The starting design is a 71-residue helical minibinder modelled against a toxin from Elstera. Every structure and outcome described here is computed, and none comes from a binding experiment.

Target sequence, possibly a single domain of the toxin: MARVIVSPEARNTLKNIEYYSTQNWGEARAIAYLRQMFHAFDLLAENPELGRYRADLPPPYLAYSVGSHLIVYRYDQPSDQVQLLSLLHPAMDIATQVRDLLTRRLAQKRTP

Starting binder sequence: QSALSEFLDFFLIVSEIDPELTNEFMRLFLKASEKGSSDEKEFLDYAKEAAKKTGSAEEILKLFEKRKKKQ

In silico complex, binder last:
């Protein structure tokens, strides 16, 4: 079973999702939503190929839908890691968000 | 700051310093959720108290190991 690696951007996004879910729905419903996300992460750890390639995502990134968010990740087979890049809202420009995230990662670190 | 927010802060700290433990923390939360909302709340309250009392990942890992033995 693959290890789940949470990138700095995915960490920030999870905190924002928790905050806004709690503000909009209250803690009980925010907990339920986080549970859905953790369940999705566990499913991807069990089967990293559950996600789909998309025209607005550069290879090797895959997307997997959970609730109203899109988990953007890659599977690194040599290390057996599911590397979470971010959780994006589909109403936003996916291609631009992913490009911006990848540009920041290259500027911060030469290797992922 | 709510119990959920504190738990998420802990999860993210653990995910940064010990990727091996990340999957186990996720599963402990999911397992507590399967038993019911009171067990889920108890787990989140535990994480909140640990965050207040521990400032280090090593202490979090020690508490996690103790809880793992009880399961």
């Amino acid at each position: 079973m693959a290890r789940v690696i949470v990138s700095p951007e995915a960490r920030n996004t999870l905190k924002n999702i928790e905050y806004y879910s709690t503000q909009n729905w209250g803690e009980a419903r925010a907990i339920a939503y986080l549970r859905q996300m953790f369940h999705a992460f566990d499913l991807l750890a069990e089967n990293p190929e559950l996600g789909r390639y998309r025209a607005d995502l550069p290879p090797p990134y895959l997307a997997y839908s959970v609730g109203s968010h899109l988990i953007v990740y890659r599977y690194d087979q040599p290390s057996d890691q599911v590397q979470l890049l971010s959780l994006l809202h589909p109403a936003m420009d996916i291609a631009t968000q992913v490009r911006d995230l990848l540009t920041r990662r290259l500027a911060q670190k030469r290797t992922p | 700051q709510s119990a959920l927010s504190e738990f998420l802060d802990f999860f993210l700290i653990v995910s940064e310093i010990d990727p091996e433990l990340t999957n186990e923390f996720m599963r402990l939360f999911l397992k507590a959720s399967e038993k019911g909302s009171s067990d889920e709340k108890e787990f989140l309250d535990y994480a909140k108290e640990a965050a207040k009392k521990t400032g280090s990942a090593e202490e979090i890992l020690k508490l996690f190991e103790k809880r793992k033995k009880k399961q």

Binder helix 1 lays L4, F7, L8 and F11 across a hydrophobic surface that includes target V6, L14, I31, L34 and F38, while binder L12 and E16 lie against target R11. On helix 2, N23 hydrogen-bonds to the backbone of target A2 and V4, and binder M26, F29 and L30 gather around target F38. Binder E20, R27 and E40 form salt bridges with target R3, D42 and R35, respectively. Each trial makes substitutions in the best binder so far, called the parent sequence, and is compared with it.

In trial 1, F7L/F11I/P19Y/N23M is predicted to be very harmful. The variant cannot be placed reliably, so its contacts are unknown. It gives up two aromatic rings that touch target F38 and the amide that bonds to the target backbone, and either loss could contribute.

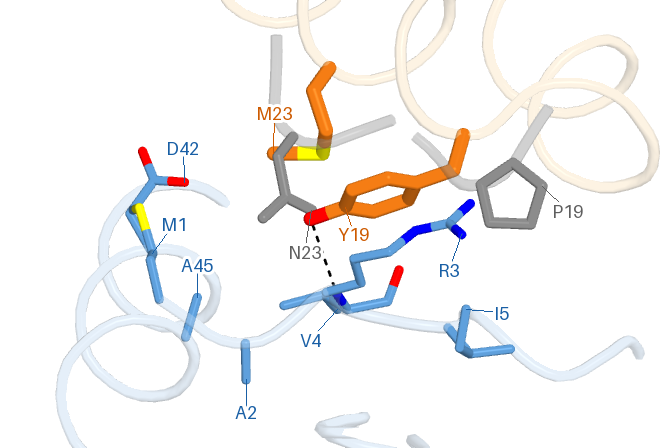
P19Y and N23M near target A2, V4 and I5, with old side chains in gray, new ones in orange and target residues in blue. Here and below, any dashes link polar atoms that lie close in one sampled model; some don't hold up in repeat predictions, and the text doesn't count them.

Trial 2 makes L4I/S33Q, which is predicted to be harmless but no improvement, so the parent sequence stands. Binder I4 keeps target I31 and L34 while losing E18 and A30, and binder Q33 rests on target R35 as the serine does. The outer contacts of position 4 appear dispensable.

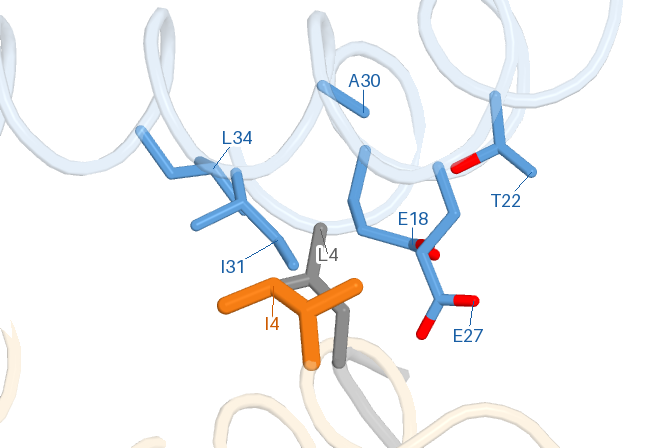
L4I among target E18, A30, I31 and L34.

S2Y/L12V/L30Y/E40D, in trial 3, is predicted to be harmful. Binder Y30 gains a hydrogen bond to target D42 but leaves F38, and the shorter binder D40 no longer reaches target I31 or R35. These losses are plausible causes, since V12 keeps the leucine's partners and position 2 stays peripheral.

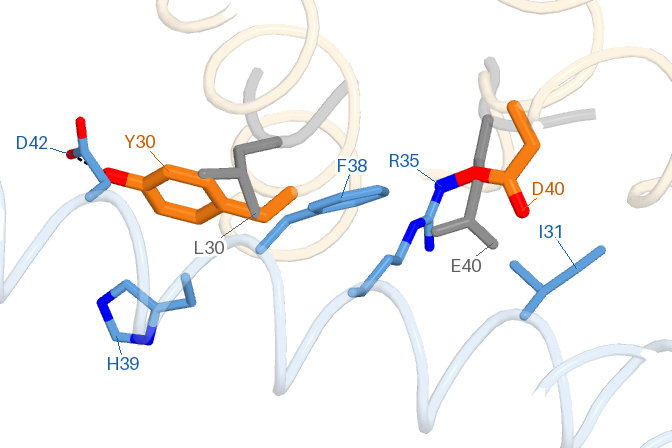
L30Y and E40D with target I31, R35, F38 and D42.

Trial 4 tests L12K/E40S, a pair predicted to be harmful. Binder K12 hydrogen-bonds to target N12 but brings positive charge near target R11 and K15, while binder S40 forfeits the salt bridge to target R35. Repulsion, the lost bridge or both may be responsible.

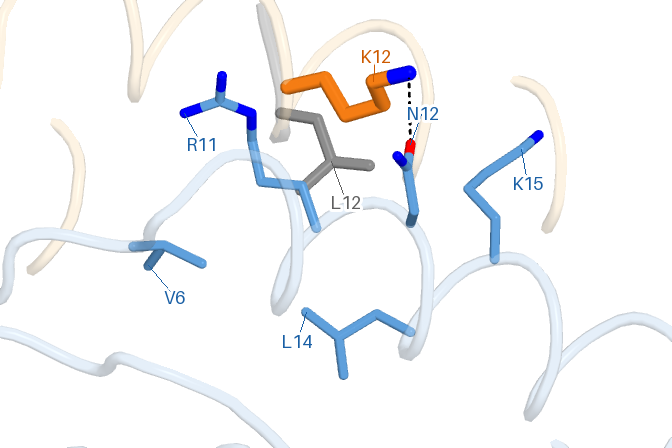
L12K beside target R11, N12 and K15.

In trial 5, N23E alone is predicted to be harmful. The glutamate touches target R3 and keeps the backbone hydrogen bond to V4, but loses the one to A2. An asparagine amide both donates and accepts hydrogen bonds, whereas a carboxylate only accepts, which probably makes it a poorer partner for exposed backbone.

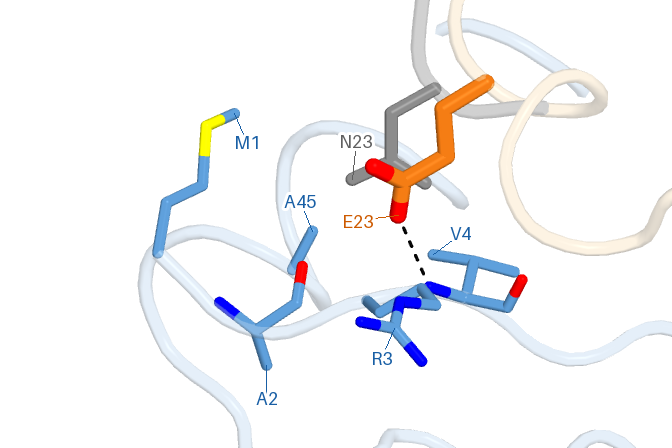
N23E alongside target A2, R3 and V4.

Trial 6 introduces S33T, which is predicted to be helpful and enters the parent sequence. Where serine only leans on target R35, threonine also hydrogen-bonds to it and reaches target I31. The added methyl group seems to supply hydrophobic contact without sacrificing the hydroxyl, although contacts shift elsewhere too, with binder T22 meeting target V4 and binder F7 leaving target F38.

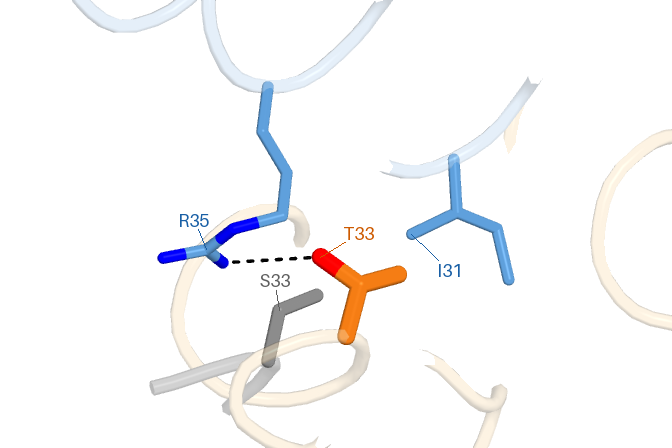
S33T with target I31 and R35, the old binder superposed on the new pose.

For trial 7, L8D/E34A is predicted to be very harmful, and no dependable binding mode emerges. Binder L8 lies against target E18 and F38 in the parent sequence, whereas binder E34 only grazes target R35. A carboxylate placed between an acid and an aromatic ring is the likelier problem.

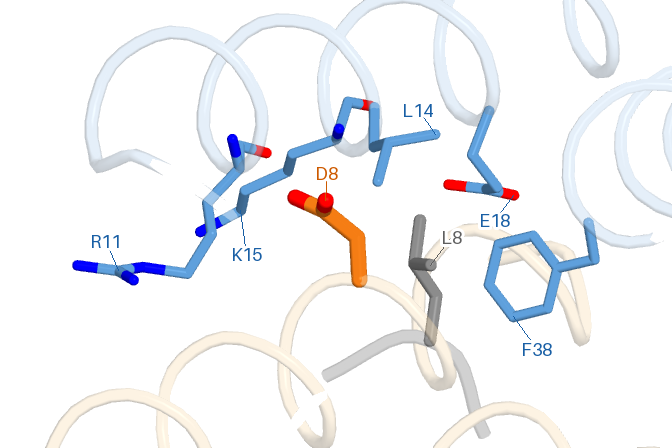
L8D near target K15, E18 and F38, the variant superposed on the earlier design's pose.

Trial 8 combines L8Y/D9K/E16M/N23I and is predicted to be very harmful. The complex is too uncertain for contacts to explain this. Isoleucine cannot make the side-chain hydrogen bonds of binder N23, and tyrosine may crowd the site of binder L8, but neither effect is isolated.

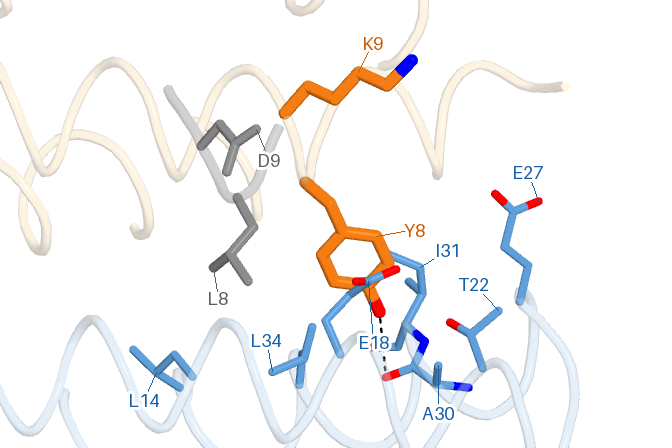
L8Y and D9K with target L14, E18 and L34.

In trial 9, L12D/S38I is predicted to be helpful, and both substitutions are carried forward. Binder D12 replaces nonpolar contact at target R11 and L14 with salt bridges to R11 and K15, plus a backbone hydrogen bond with R11. In a binder loop, I38 settles against target I31, which the serine hardly reaches. Each new side chain suits its surroundings, so either could account for the gain.

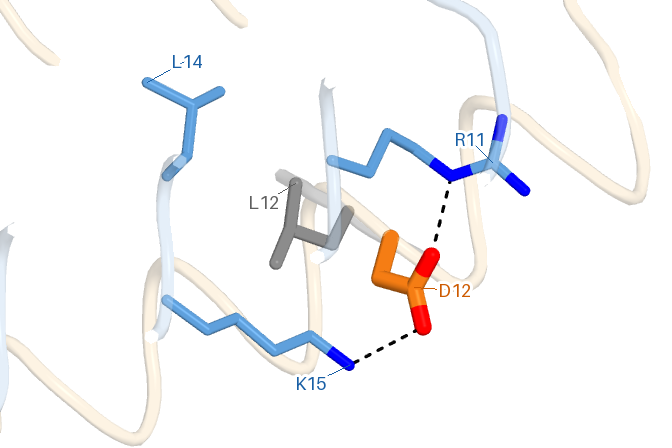
L12D facing target R11, L14 and K15.

S5P/F11P/F29Y/E34D, tested in trial 10, is predicted to be very harmful and yields no trustworthy arrangement of the two chains. Two prolines probably disrupt helix 1, and one also removes the ring that spans target V6, L14 and F38. The other substitutions cannot be judged separately.

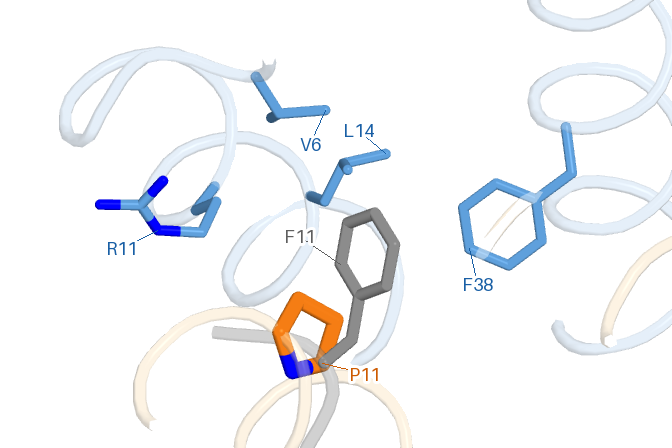
F11P amid target V6, L14 and F38.

Trial 11 pairs E16A/E34K and is predicted to be harmful. Alanine abolishes the salt bridge from binder E16 to target R11, while position 34 only brushes target R35 with either charge. The missing bridge is the simplest explanation.

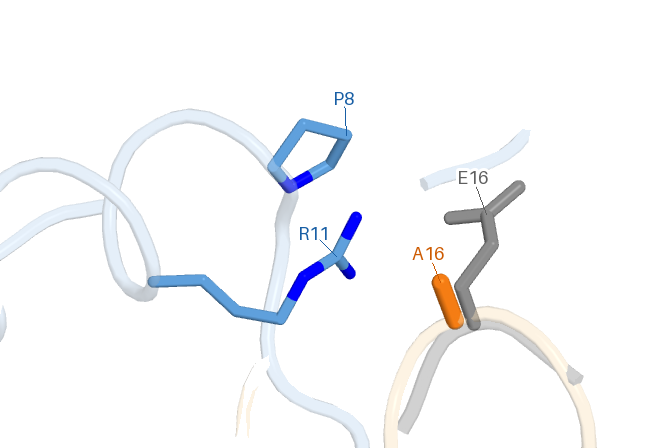
E16A next to target P8 and R11.

In trial 12, E20W/T33E is predicted to be very harmful. Binder W20 still contacts target R3 but cannot pair with its charge. Binder E33 gains a salt bridge to target R35 yet loses the threonine's contact with target I31. The new bridge apparently fails to compensate, though the contacts do not fully explain so large a drop.

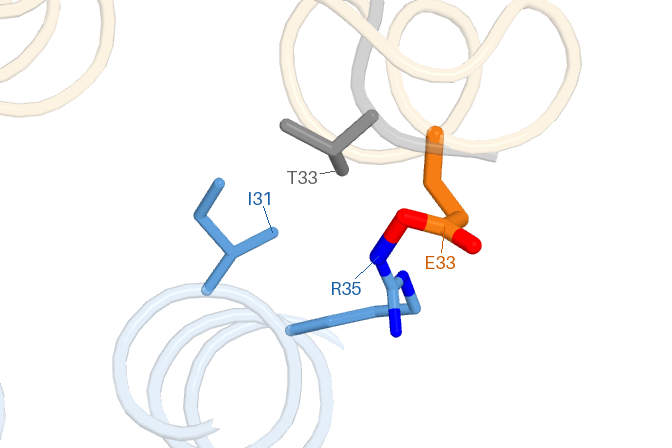
T33E beside target I31 and R35.

Trial 13 makes L4V/E20A, which is predicted to be harmless, with no gain to carry forward. Binder V4 retains target I31 but not A30 or L34, and binder A20 gives up the salt bridge to target R3. That bridge thus seems to matter little, which points to tryptophan's bulk or T33E as the trouble in trial 12.

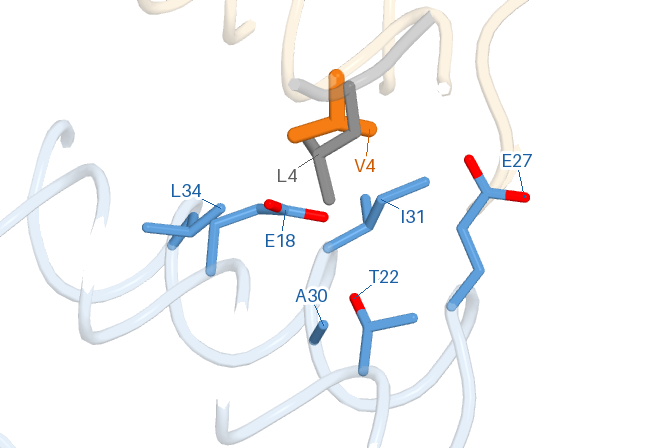
L4V with target E18, E27, I31 and L34.

E16R/L30F, in trial 14, is predicted to be harmful. Binder R16 sets a positive charge beside target R11 in place of a salt bridge. Binder F30 adds contact with target H39, but the nearby bridge from binder R27 to target D42 disappears. Charge reversal is a likely cause, consistent with trial 11.

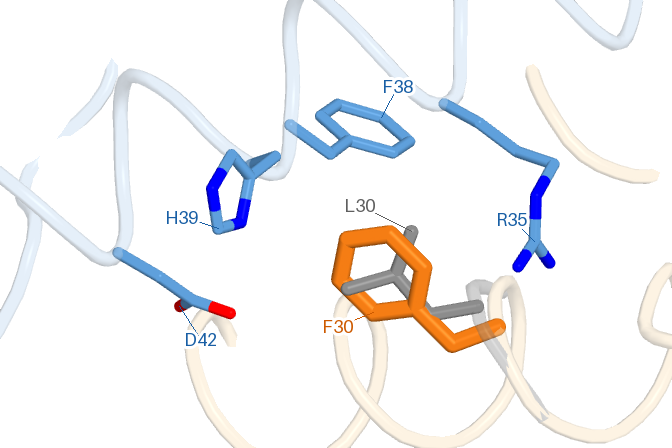
L30F among target R35, F38, H39 and D42.

Trial 15 combines M26T/E34K/L44M/T54S, a set predicted to be helpful, and all four join the parent sequence. The contacts offer no clear reason. Binder T26 keeps target F38 but drops the methionine's contacts with V4, F41 and D42, while binder L30 regains target H39. The other three positions have little or no target contact. The presence of E34K here further implicates E16A in trial 11.

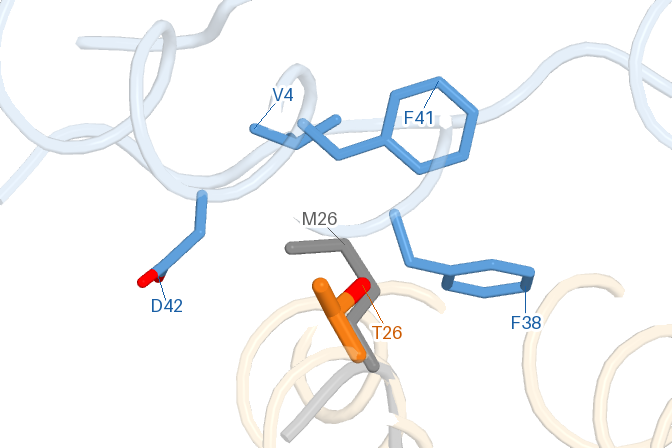
M26T with target V4, F38, F41 and D42.

In trial 16, L4F alone is predicted to be harmful. The ring keeps the leucine's partners and adds target E27 and A30, but binder I38 comes away from target I31. Since isoleucine and valine are tolerated here, the larger side chain may be disturbing neighbouring packing.

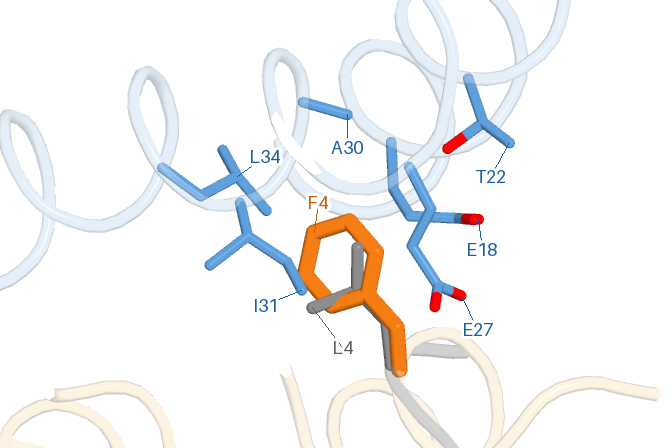
L4F against target E27, A30, I31 and L34.

Trial 17 tests S5T/E16R/L30A/K34L, which is predicted to be very harmful. Binder R16 again faces the like charge of target R11, and binder A30 keeps a backbone hydrogen bond but loses the packing against target R35, F38 and H39. Together these probably outweigh a new hydrogen bond from binder T5 to target E18.

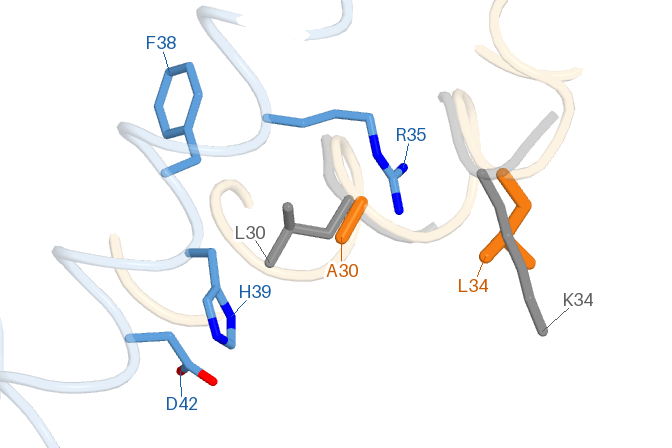
L30A and K34L near target R35, F38 and H39.

For trial 18, S5V/F11I/D12E/E20K is predicted to be very harmful. Binder I11 touches target V6 but no longer L14 or F38. Binder E12 bridges to target R11 but not K15, and binder E16 loses its own bridge. Binder K20 also reverses the charge facing target R3, so the damage may have several sources.

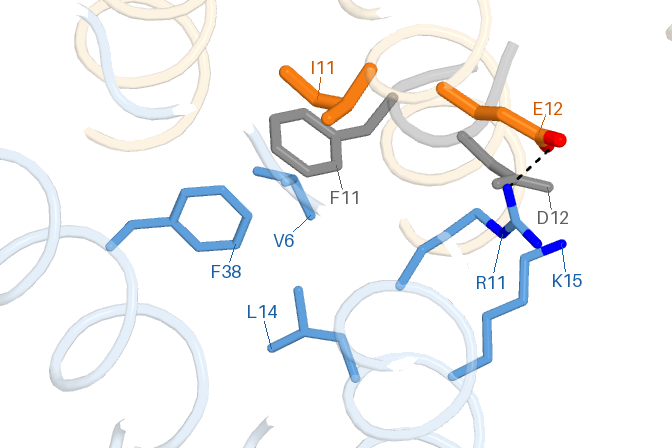
D12E and F11I with target V6, R11, L14, K15 and F38.

The best design overall is the product of trial 15. It carries L12D/M26T/S33T/E34K/S38I/L44M/T54S, has a confidently modelled interface and is predicted to be far better than the start.

Final binder sequence: QSALSEFLDFFDIVSEIDPELTNEFTRLFLKATKKGSIDEKEFMDYAKEAAKKSGSAEEILKLFEKRKKKQ

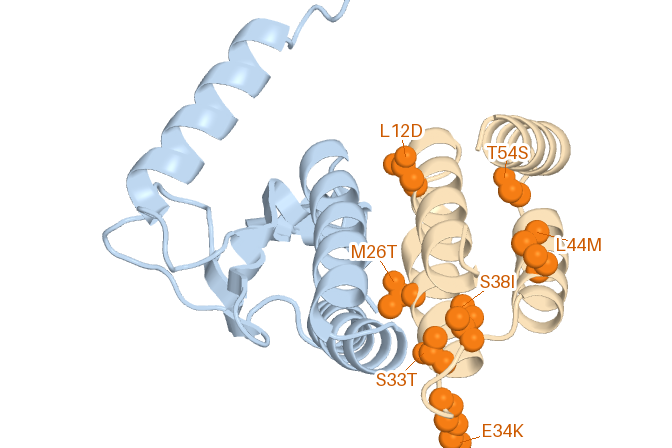
The whole final complex, with the target in pale blue, the binder in pale orange and side chains that differ from the start as orange spheres.

The predictions favor a binder that covers target V6, L14, I31, L34 and F38 with hydrophobic side chains, here phenylalanines at binder positions 7, 11 and 29, leucines at 8 and 30, and a modest aliphatic residue at 4. Around this core they favor acids at binder positions 12 and 16, facing the basic patch of target R11 and K15, and asparagine at binder position 23 to pair with the target backbone. Threonine at binder position 33 suits target I31 and R35, possibly aided by binder I38. Only the preferences at positions 4, 23 and 33 are supported by single substitutions, and the rest are inferred from combinations. The predictions argue against positive charge near target R11, phenylalanine at binder position 4, charge or smaller side chains at core positions 8, 11 and 30, and proline within helix 1.